Biochemist: How does our starting antibody Fv sit on its target, the ribonuclease P protein component from Synechococcus sp.?

Target: MLPAPYRLRDRRAFQALYQAGQRRSGAGLILLFQPMPAGCEGIPSQVGLVIGKKVSKSAVKRNRLRRRLREILRPLCPNLKPGYRLLLISKPNLLTYKWPELQAEVHRLLQKADLLVSPSPDPEPS

Starting design: VH: QVQLVQSGAEVKKPGASVKVSCKASGYTFTGSAIHWVRQAPGQGLEWMGYIDTRHGTPKYAQNFQDRVTMTRDTSISTAYMELSRLRSDDTAVYYCARLELIDSDELRIYWGQGTTVTVSS VL: DIVMSQSPSSLSASVGDRVTITCKSSQSLYDSTNKEYALAWYQQKPGKSPKLLIYWASKLQSGVPDRFSGSGSGTDFTLTISSLQPEDFATYYCQQLDGGHTFGQGTKLEIK

Predicted complex (target, then binder):
């Protein structure tokens, strides 16, 4: 699972993303995203995953894909622009992706949305 | 418990600079921005800016943009605010503050104890 | 930065009174994405750091008495104390949370 600060769990947040979130589409994924409510500057962005039964009727296959996406997202979460809620929605064809393709699809979609930032180094000692 | 402990009082001459520190404990330092707010004697609160502690990216209030620098050191969980070219009207108590979002819908704020900076000739 | 205007700048009142403090922003504080107003109210007593009372215009902070309430929309916001208590004599500030964090100039509430 993603570390707790990066997990989107609120049902109302999912609904808000579906209704009014900004959208970026890729070949295998859809990204919905929106700013958190006012006052949330610097709070880590939260990511949810949606893998519906239209992707696969097999719970085993859906859970495997969910695990793979979490492993790809885990190193990326610290580099997300803060103060956002994100939802990654799987298309059916994502099941056929090999690991490098899945990794590239996630990364490209986050870049397309301008949601990746590089960490600044700490101040240099004088 | 969440604590923000600021550096001690400072006395400065006009034209000098001051650097106030704010050491965080009781939470993950990079989990939220650190805001800086000052209050001159008998006056209201004045927001100076914040720093995103994870990425080191500041946002400054327009009134301070040309004189303030906000930084942080994640290895010691400390944020800094430096104000240059000091004037007598920079005499104030300087606060650091941290906002926290609980359960995606409850906002809380924690304040440092304040640092008195006196600018006099 | 968004300018915040508070009125009145000072107010004298007695224990038990209903008081209102208003705050006006130079532009709408409505966040249509989150359907919230980006406004907070603080109480400050001499020598103390500010205390958050209300955020997102009307949501009462945990531990704050329910005699405090916030209302308003767009650019116009109100803090109400329904029955003033001795501990409520303080200075009150509004703060915008949208693209800055500027404060109103404050309202000093004094005992009559």
């Amino acid at each position: 699972m993603l570390p707790a600060p990066y997990r989107l769990r609120d049902r109302r947040a999912f609904q808000a993303l579906y209704q009014a979130g900004q959208r970026r589409s890729g070949a295998g994924l859809i990204l919905l995203f929106q700013p958190m409510p006012a006052g949330c500057e610097g709070i880590p962005s939260q990511v949810g995953l949606v893998i519906g039964k239209k992707v696969s009727k097999s719970a085993v296959k859906r859970n495997r894909l969910r695990r793979r996406l979490r492993e790809i997202l885990r190193p990326l979460c610290p580099n997300l622009k803060p103060g956002y809620r994100l939802l990654l929605i799987s298309k059916p064809n994502l099941l056929t992706y090999k690991w490098p393709e899945l990794q590239a699809e996630v990364h490209r979609l986050l870049q397309k949305a301008d949601l990746l930032v590089s960490p600044s180094p700490d101040p240099e000692p004088s | 418990q969440v604590q923000l402990v600021q550096s001690g009082a400072e006395v400065k001459k006009p034209g000098a600079s001051v650097k106030v520190s704010c050491k965080a404990s009781g939470y993950t330092f990079t989990g939220s921005a650190i805001h800086w707010v000052r209050q001159a004697p008998g006056q209201g609160l004045e927001w100076m800016g914040y720093i995103d502690t994870r990425h080191g990216t500041p946002k400054y209030a327009q009134n301070f943009q040309d004189r303030v620098t906000m930084t942080r050191d994640t290895s010691i969980s400390t944020a800094y605010m430096e104000l240059s070219r000091l004037r007598s009207d920079d005499t104030a108590v300087y606060y650091c503050a941290r906002l926290e979002l609980i359960d995606s819908d409850e906002l809380r704020i924690y304040w440092g104890q304040g640092t008195t900076v006196t600018v006099s000739s | 930065d968004i300018v915040m205007s508070q009125s009145p700048s000072s107010l004298s009142a007695s224990v038990g009174d209903r008081v209102t403090i208003t705050c006006k922003s130079s532009q709408s504080l409505y966040d249509s994405t989150n359907k919230e107003y980006a406004l907070a109210w603080y109480q400050q007593k001499p020598g103390k750091s500010p205390k958050l009372l209300i955020y997102w215009a009307s949501k009462l902070q945990s531990g704050v008495p329910d005699r405090f309430s916030g209302s308003g929309s767009g650019t116009d916001f109100t803090l109400t104390i329904s029955s003033l208590q001795p501990e409520d004599f303080a200075t009150y500030y509004c703060q915008q949370l949208d693209g800055g964090h500027t404060f109103g100039q404050g309202t000093k509430l004094e005992i009559k």

Structural biologist: Numbering each chain sequentially, the light-chain loops and heavy-chain CDR3 gather around the target's Gln34 to Ile43 stretch, mostly loop. Heavy-chain CDR2 reaches target Pro78 and Val117. All structures and binding effects here are computed predictions, not measurements.

Biochemist: What is the expected outcome of light-chain A38L?

Structural biologist: Light-chain Ala38 only grazes the target's own Ala38. Binding is probably diminished. No reliable pose emerges, so crowding by leucine is only a guess. The starting design remains our baseline.

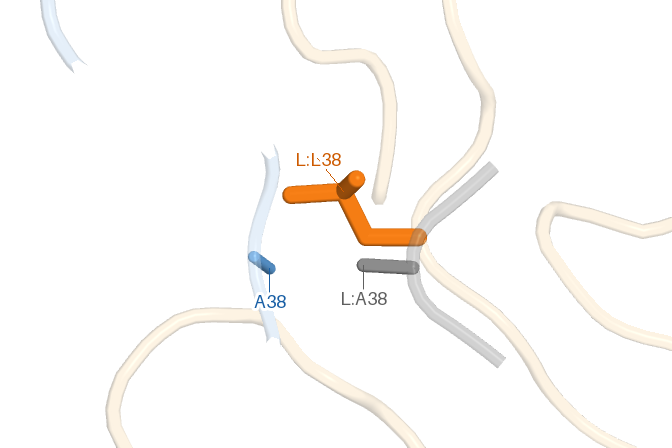
Light-chain A38L near target Ala38, with the old side chain gray, the new one orange and target residues blue. Only one of the repeated predictions is pictured each time, with dashes for its possible hydrogen bonds; the description keeps to bonds found in a majority of the models.

Biochemist: Is heavy-chain R54G/E100R/S104I beneficial, detrimental or neutral?

Structural biologist: Arg54 rests on target Pro78, Glu100 skims target Ile43, and Ser104's backbone hydrogen-bonds to target Arg85. The prediction is neutral, so the baseline stays. Ile104 meets target Asp10 and Arg12, while light-chain hydrogen bonds to the target backbone disappear. Gains and losses may cancel.

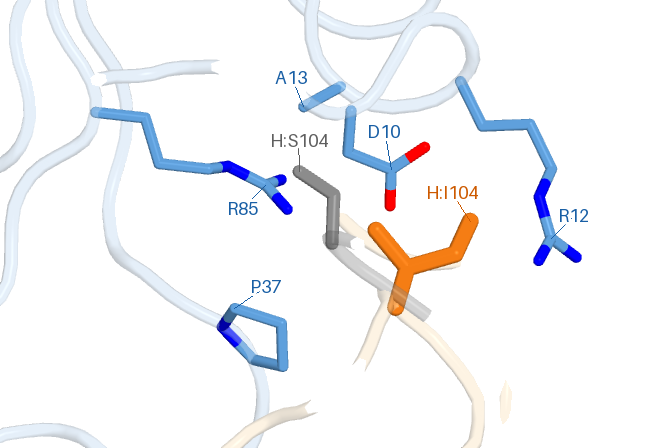
Heavy-chain S104I near target Asp10, Arg12 and Arg85, with the old binder laid onto the new pose.

Biochemist: Any binding benefit from heavy-chain G31Y?

Structural biologist: Gly31 hardly reaches target Gly42, Ile43 and Pro44. Yes, a large predicted benefit. Tyr31 lies against Pro5 and Tyr6 in a target helix, probably burying surface that glycine cannot cover. Although light-chain His101 loses its hydrogen bond to target Glu41, this becomes the baseline.

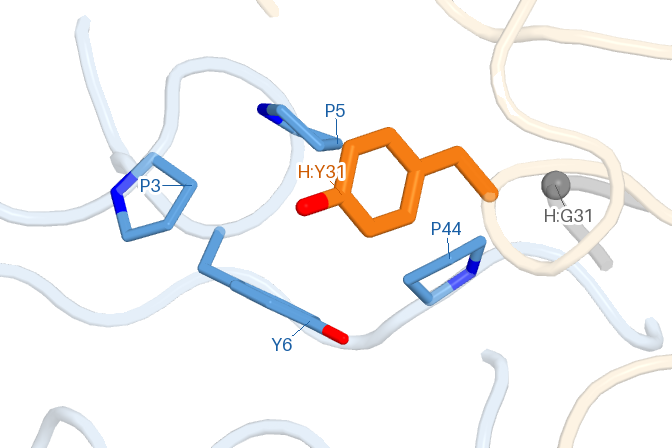
Heavy-chain G31Y near target Pro3, Pro5, Tyr6 and Pro44.

Biochemist: Does heavy-chain Y31N/S32Y/Y50R make a weaker binder?

Structural biologist: Tyr31 has those helix contacts, Ser32 brushes target Gly42 and Pro44, and Tyr50 leans on target Glu41. Yes, it is predicted to be far weaker, and is dropped. There is no dependable pose. Removing two contacting rings may hurt, but no single mutation can be blamed.

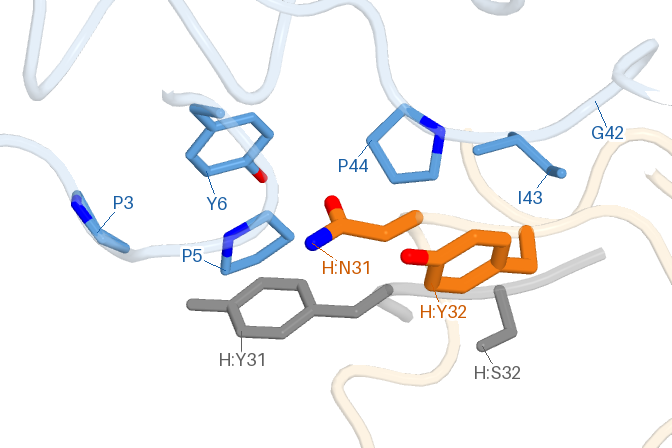
Heavy-chain Y31N/S32Y laid onto the earlier design's pose, near target Pro5, Tyr6, Gly42 and Pro44.

Biochemist: Does heavy-chain L99I with light-chain D31Y/T33P hold the target more tightly?

Structural biologist: Leu99 skims target Gly39 and Ile43, Asp31 grazes target Met36 through Ala38, and Thr33 contacts target Gln34. Seemingly yes: the modelled grip tightens, and all three carry forward. Light-chain Tyr31 hydrogen-bonds to target Met36's backbone and covers Pro37 and Ala38, while light-chain Pro33 meets target Pro35. Heavy-chain Ile99 stays marginal. Rings plausibly suit this proline-rich stretch, outweighing lost contacts near the target's C-terminus, though individual contributions are unresolved.

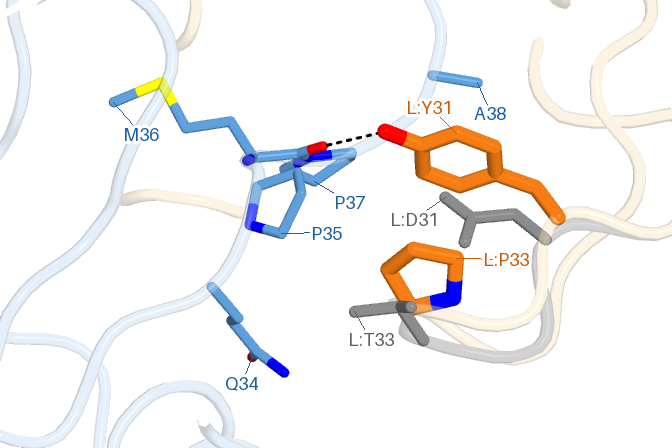
Light-chain D31Y/T33P beside target Gln34 through Ala38.

Biochemist: Does heavy-chain A33N give better affinity than that baseline?

Structural biologist: Ala33 sits against target Gly42, their backbones hydrogen-bonded. No, predicted affinity is far poorer, so alanine stays. Asn33 bonds to target Glu41's backbone instead, and heavy-chain His55 loses its bond to target Pro78. A larger side chain may disturb this close approach.

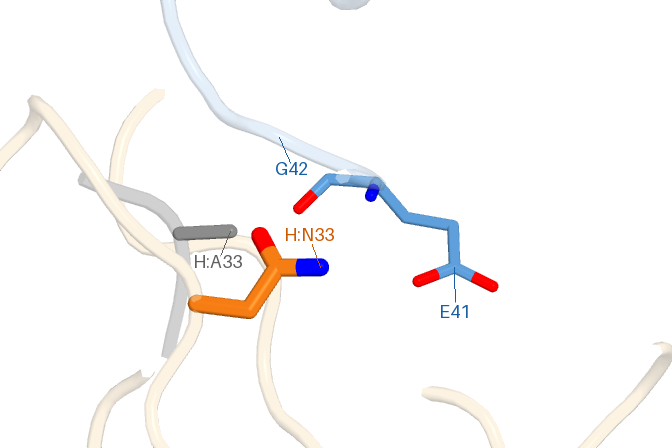
Heavy-chain A33N beside target Glu41 and Gly42.

Biochemist: What should we expect from heavy-chain A33T/R54Y/S104D?

Structural biologist: Ala33 holds target Gly42, Arg54 contacts target Pro78, and Ser104 now touches target Asp10 and hydrogen-bonds to Gln46. Expect diminished binding, so none is kept. Thr33 lacks the backbone bond, Tyr54 makes only glancing contacts, and Asp104 lies near target Asp10. Charge repulsion could contribute, despite a backbone hydrogen bond to target Arg85.

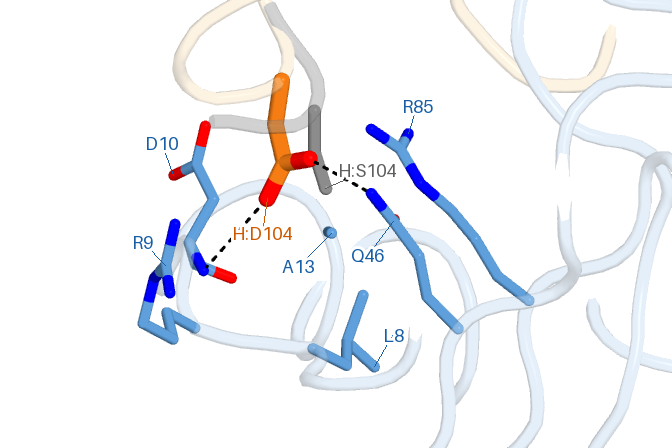
Heavy-chain S104D near target Asp10, Gln46 and Arg85.

Biochemist: Choose a label for light-chain W56K: beneficial, detrimental or neutral.

Structural biologist: Trp56 covers target Pro37 and hydrogen-bonds to target Ala38's backbone. Detrimental, by prediction, so tryptophan stays. Lys56 scarcely reaches Pro37, and light-chain Asn34 loses contact with it. A flexible, charged chain probably cannot replace the indole's broad face and well-placed donor.

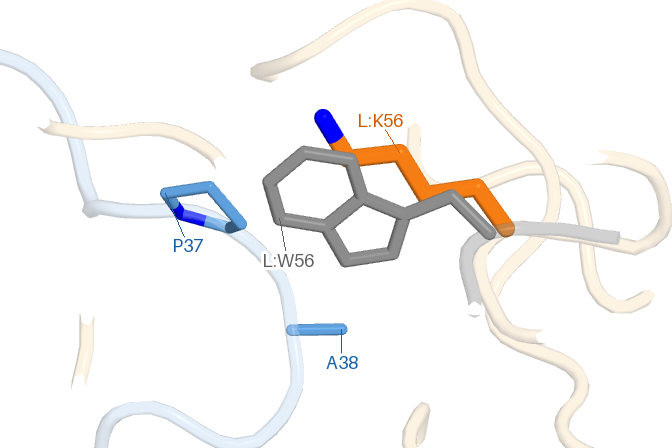
Light-chain W56K beside target Pro37 and Ala38.

Biochemist: Any benefit from heavy-chain H55F?

Structural biologist: His55 hydrogen-bonds to target Pro78's backbone and touches Val117. No predicted benefit, no harm, and the baseline stands. Phe55 cannot form that bond but nestles against target Asn79, Pro82 and Val117. Added packing may compensate, even with heavy-chain Ala33 losing its contacts to target Gly42.

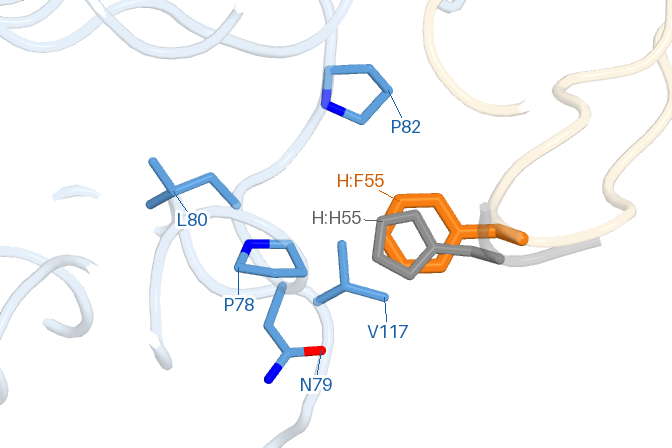
Heavy-chain H55F near target Pro78, Asn79, Pro82 and Val117.

Biochemist: Would heavy-chain Y31W/S32R/I99Q weaken binding?

Structural biologist: Tyr31 lies on target Pro5 and Tyr6, while Ser32 and Ile99 only brush the target loop around Gly42. Yes, predicted binding is weaker, and we keep the baseline. Trp31 retains only Pro5, Arg32 meets target Ile43, and Gln99 remains peripheral. Losing the Tyr6 contact might matter, but the mutations are not separated.

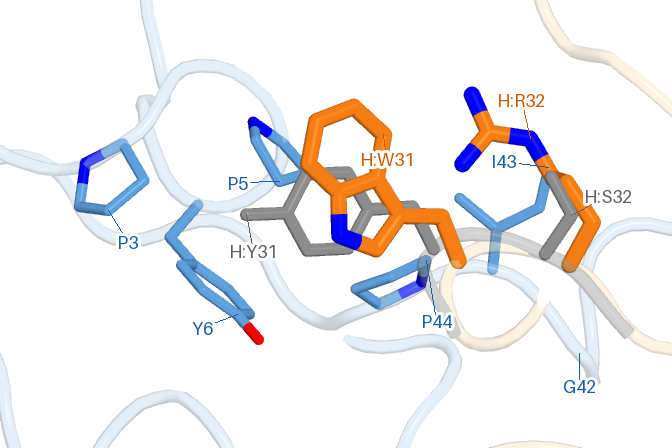
Heavy-chain Y31W/S32R near target Pro5, Tyr6 and Ile43.

Biochemist: Does the heavy-chain I102S design hold on more tightly?

Structural biologist: Ile102 has no consistent target contact. Seemingly yes: predicted binding improves, and serine joins the baseline. Ser102 makes no steady contact either, so direct contacts don't explain it. Heavy-chain Asp105 switches its salt bridge from target Arg12 to Arg85, perhaps because the loop settles differently.

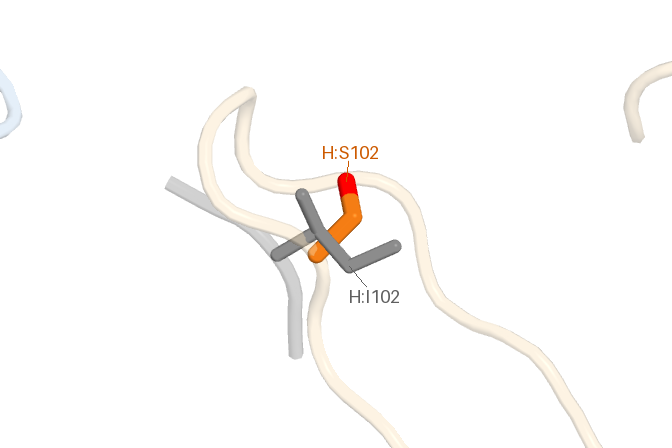
Heavy-chain I102S, with no target residue close enough to draw.

Biochemist: Does heavy-chain A33Q/R54M with light-chain N34L improve affinity?

Structural biologist: Ala33 contacts target Gly42, Arg54 now just grazes target Pro78, and Asn34 rests on target Pro37. No, computed affinity is poorer, so these are left behind. Gln33 adds a hydrogen bond to target Gly39's backbone, Met54 lies against Pro78, and Leu34 keeps Pro37. Those contacts don't explain the decline, though bulk at heavy-chain 33 is again a suspect.

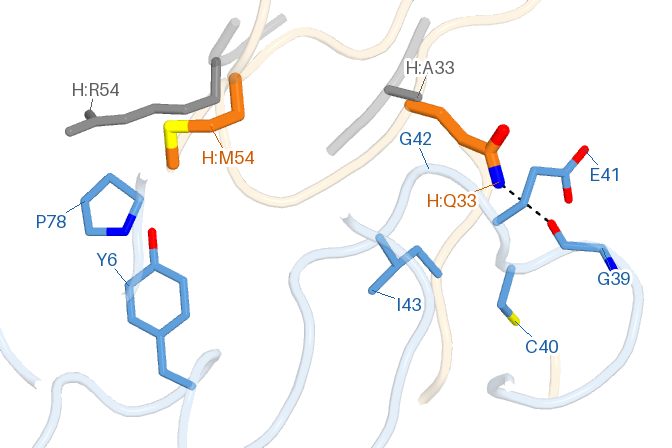
Heavy-chain A33Q/R54M near target Gly39, Gly42 and Pro78.

Biochemist: What is expected of heavy-chain I34L/I99L with light-chain Y30F?

Structural biologist: Ile99 skims target Gly39 and Ile43, while Ile34 and Tyr30 have no stable target contact. Binding is probably unchanged, and the baseline holds. The replacements behave similarly, as seems reasonable for conservative swaps away from the main contacts.

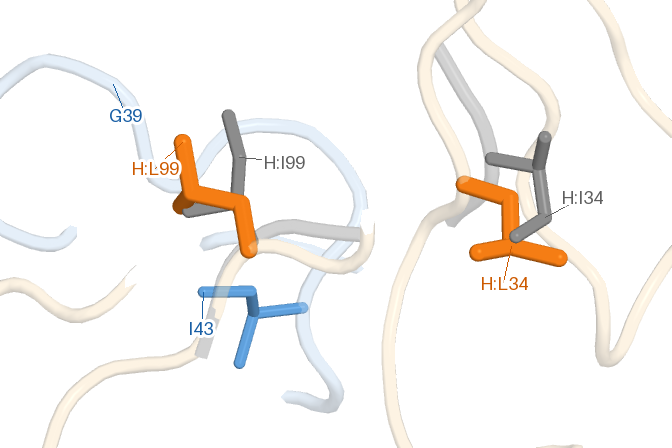
Heavy-chain I99L/I34L with target Gly39 and Ile43.

Biochemist: How would you label heavy-chain R54L/H55F with light-chain G99N?

Structural biologist: Arg54 grazes target Pro78, His55 bonds to that proline's backbone, and Gly99 brushes target Glu41. Strongly detrimental in the prediction, so none carries forward. Leu54 meets Pro78, Phe55 spreads over target Asn79, Pro82 and Val117 through Pro119, and Asn99 has no lasting contact. That leaves the large drop unexplained. H55F alone is neutral on an earlier baseline, which points toward the other mutations or the combination.

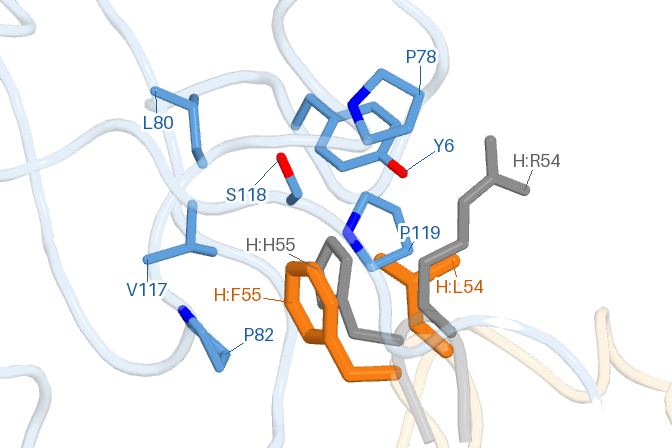
Heavy-chain H55F/R54L near target Pro78, Pro82, Val117 and Pro119.

Biochemist: Which design ranks best overall?

Structural biologist: The one with heavy-chain G31Y/L99I/I102S and light-chain D31Y/T33P. It is predicted to bind far better than the start, with a confidently modelled interface.

Its sequence: VH: QVQLVQSGAEVKKPGASVKVSCKASGYTFTYSAIHWVRQAPGQGLEWMGYIDTRHGTPKYAQNFQDRVTMTRDTSISTAYMELSRLRSDDTAVYYCARIELSDSDELRIYWGQGTTVTVSS VL: DIVMSQSPSSLSASVGDRVTITCKSSQSLYYSPNKEYALAWYQQKPGKSPKLLIYWASKLQSGVPDRFSGSGSGTDFTLTISSLQPEDFATYYCQQLDGGHTFGQGTKLEIK

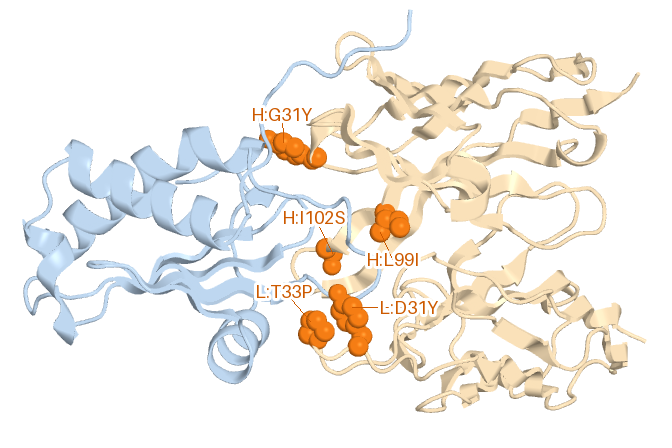
The whole final complex, target pale blue and binder pale orange, with side chains that differ from the start as orange spheres.

Biochemist: So what does this target want from a binder?

Structural biologist: The predictions favor rings against its prolines, supported by hydrogen bonds to its backbone. The clearest cases are heavy-chain Tyr31 on target Pro5 and light-chain Trp56 on target Pro37. Light-chain Tyr31 and Pro33 fit that pattern, though their evidence is shared.

On the heavy chain, they favor a small alanine at 33 and serine over isoleucine at 102, and accept histidine or phenylalanine at 55 when nothing else changes. Polar contacts complete the modelled interface: heavy-chain Asp103 and Asp105 pair with target Arg9 and Arg85, and light-chain His101 bonds to target Glu41.

They argue against enlarging heavy-chain Ala33 or light-chain Ala38, against lysine at light-chain 56 and, less directly, against replacing heavy-chain Tyr31 or adding an acid at heavy-chain 104 beside target Asp10.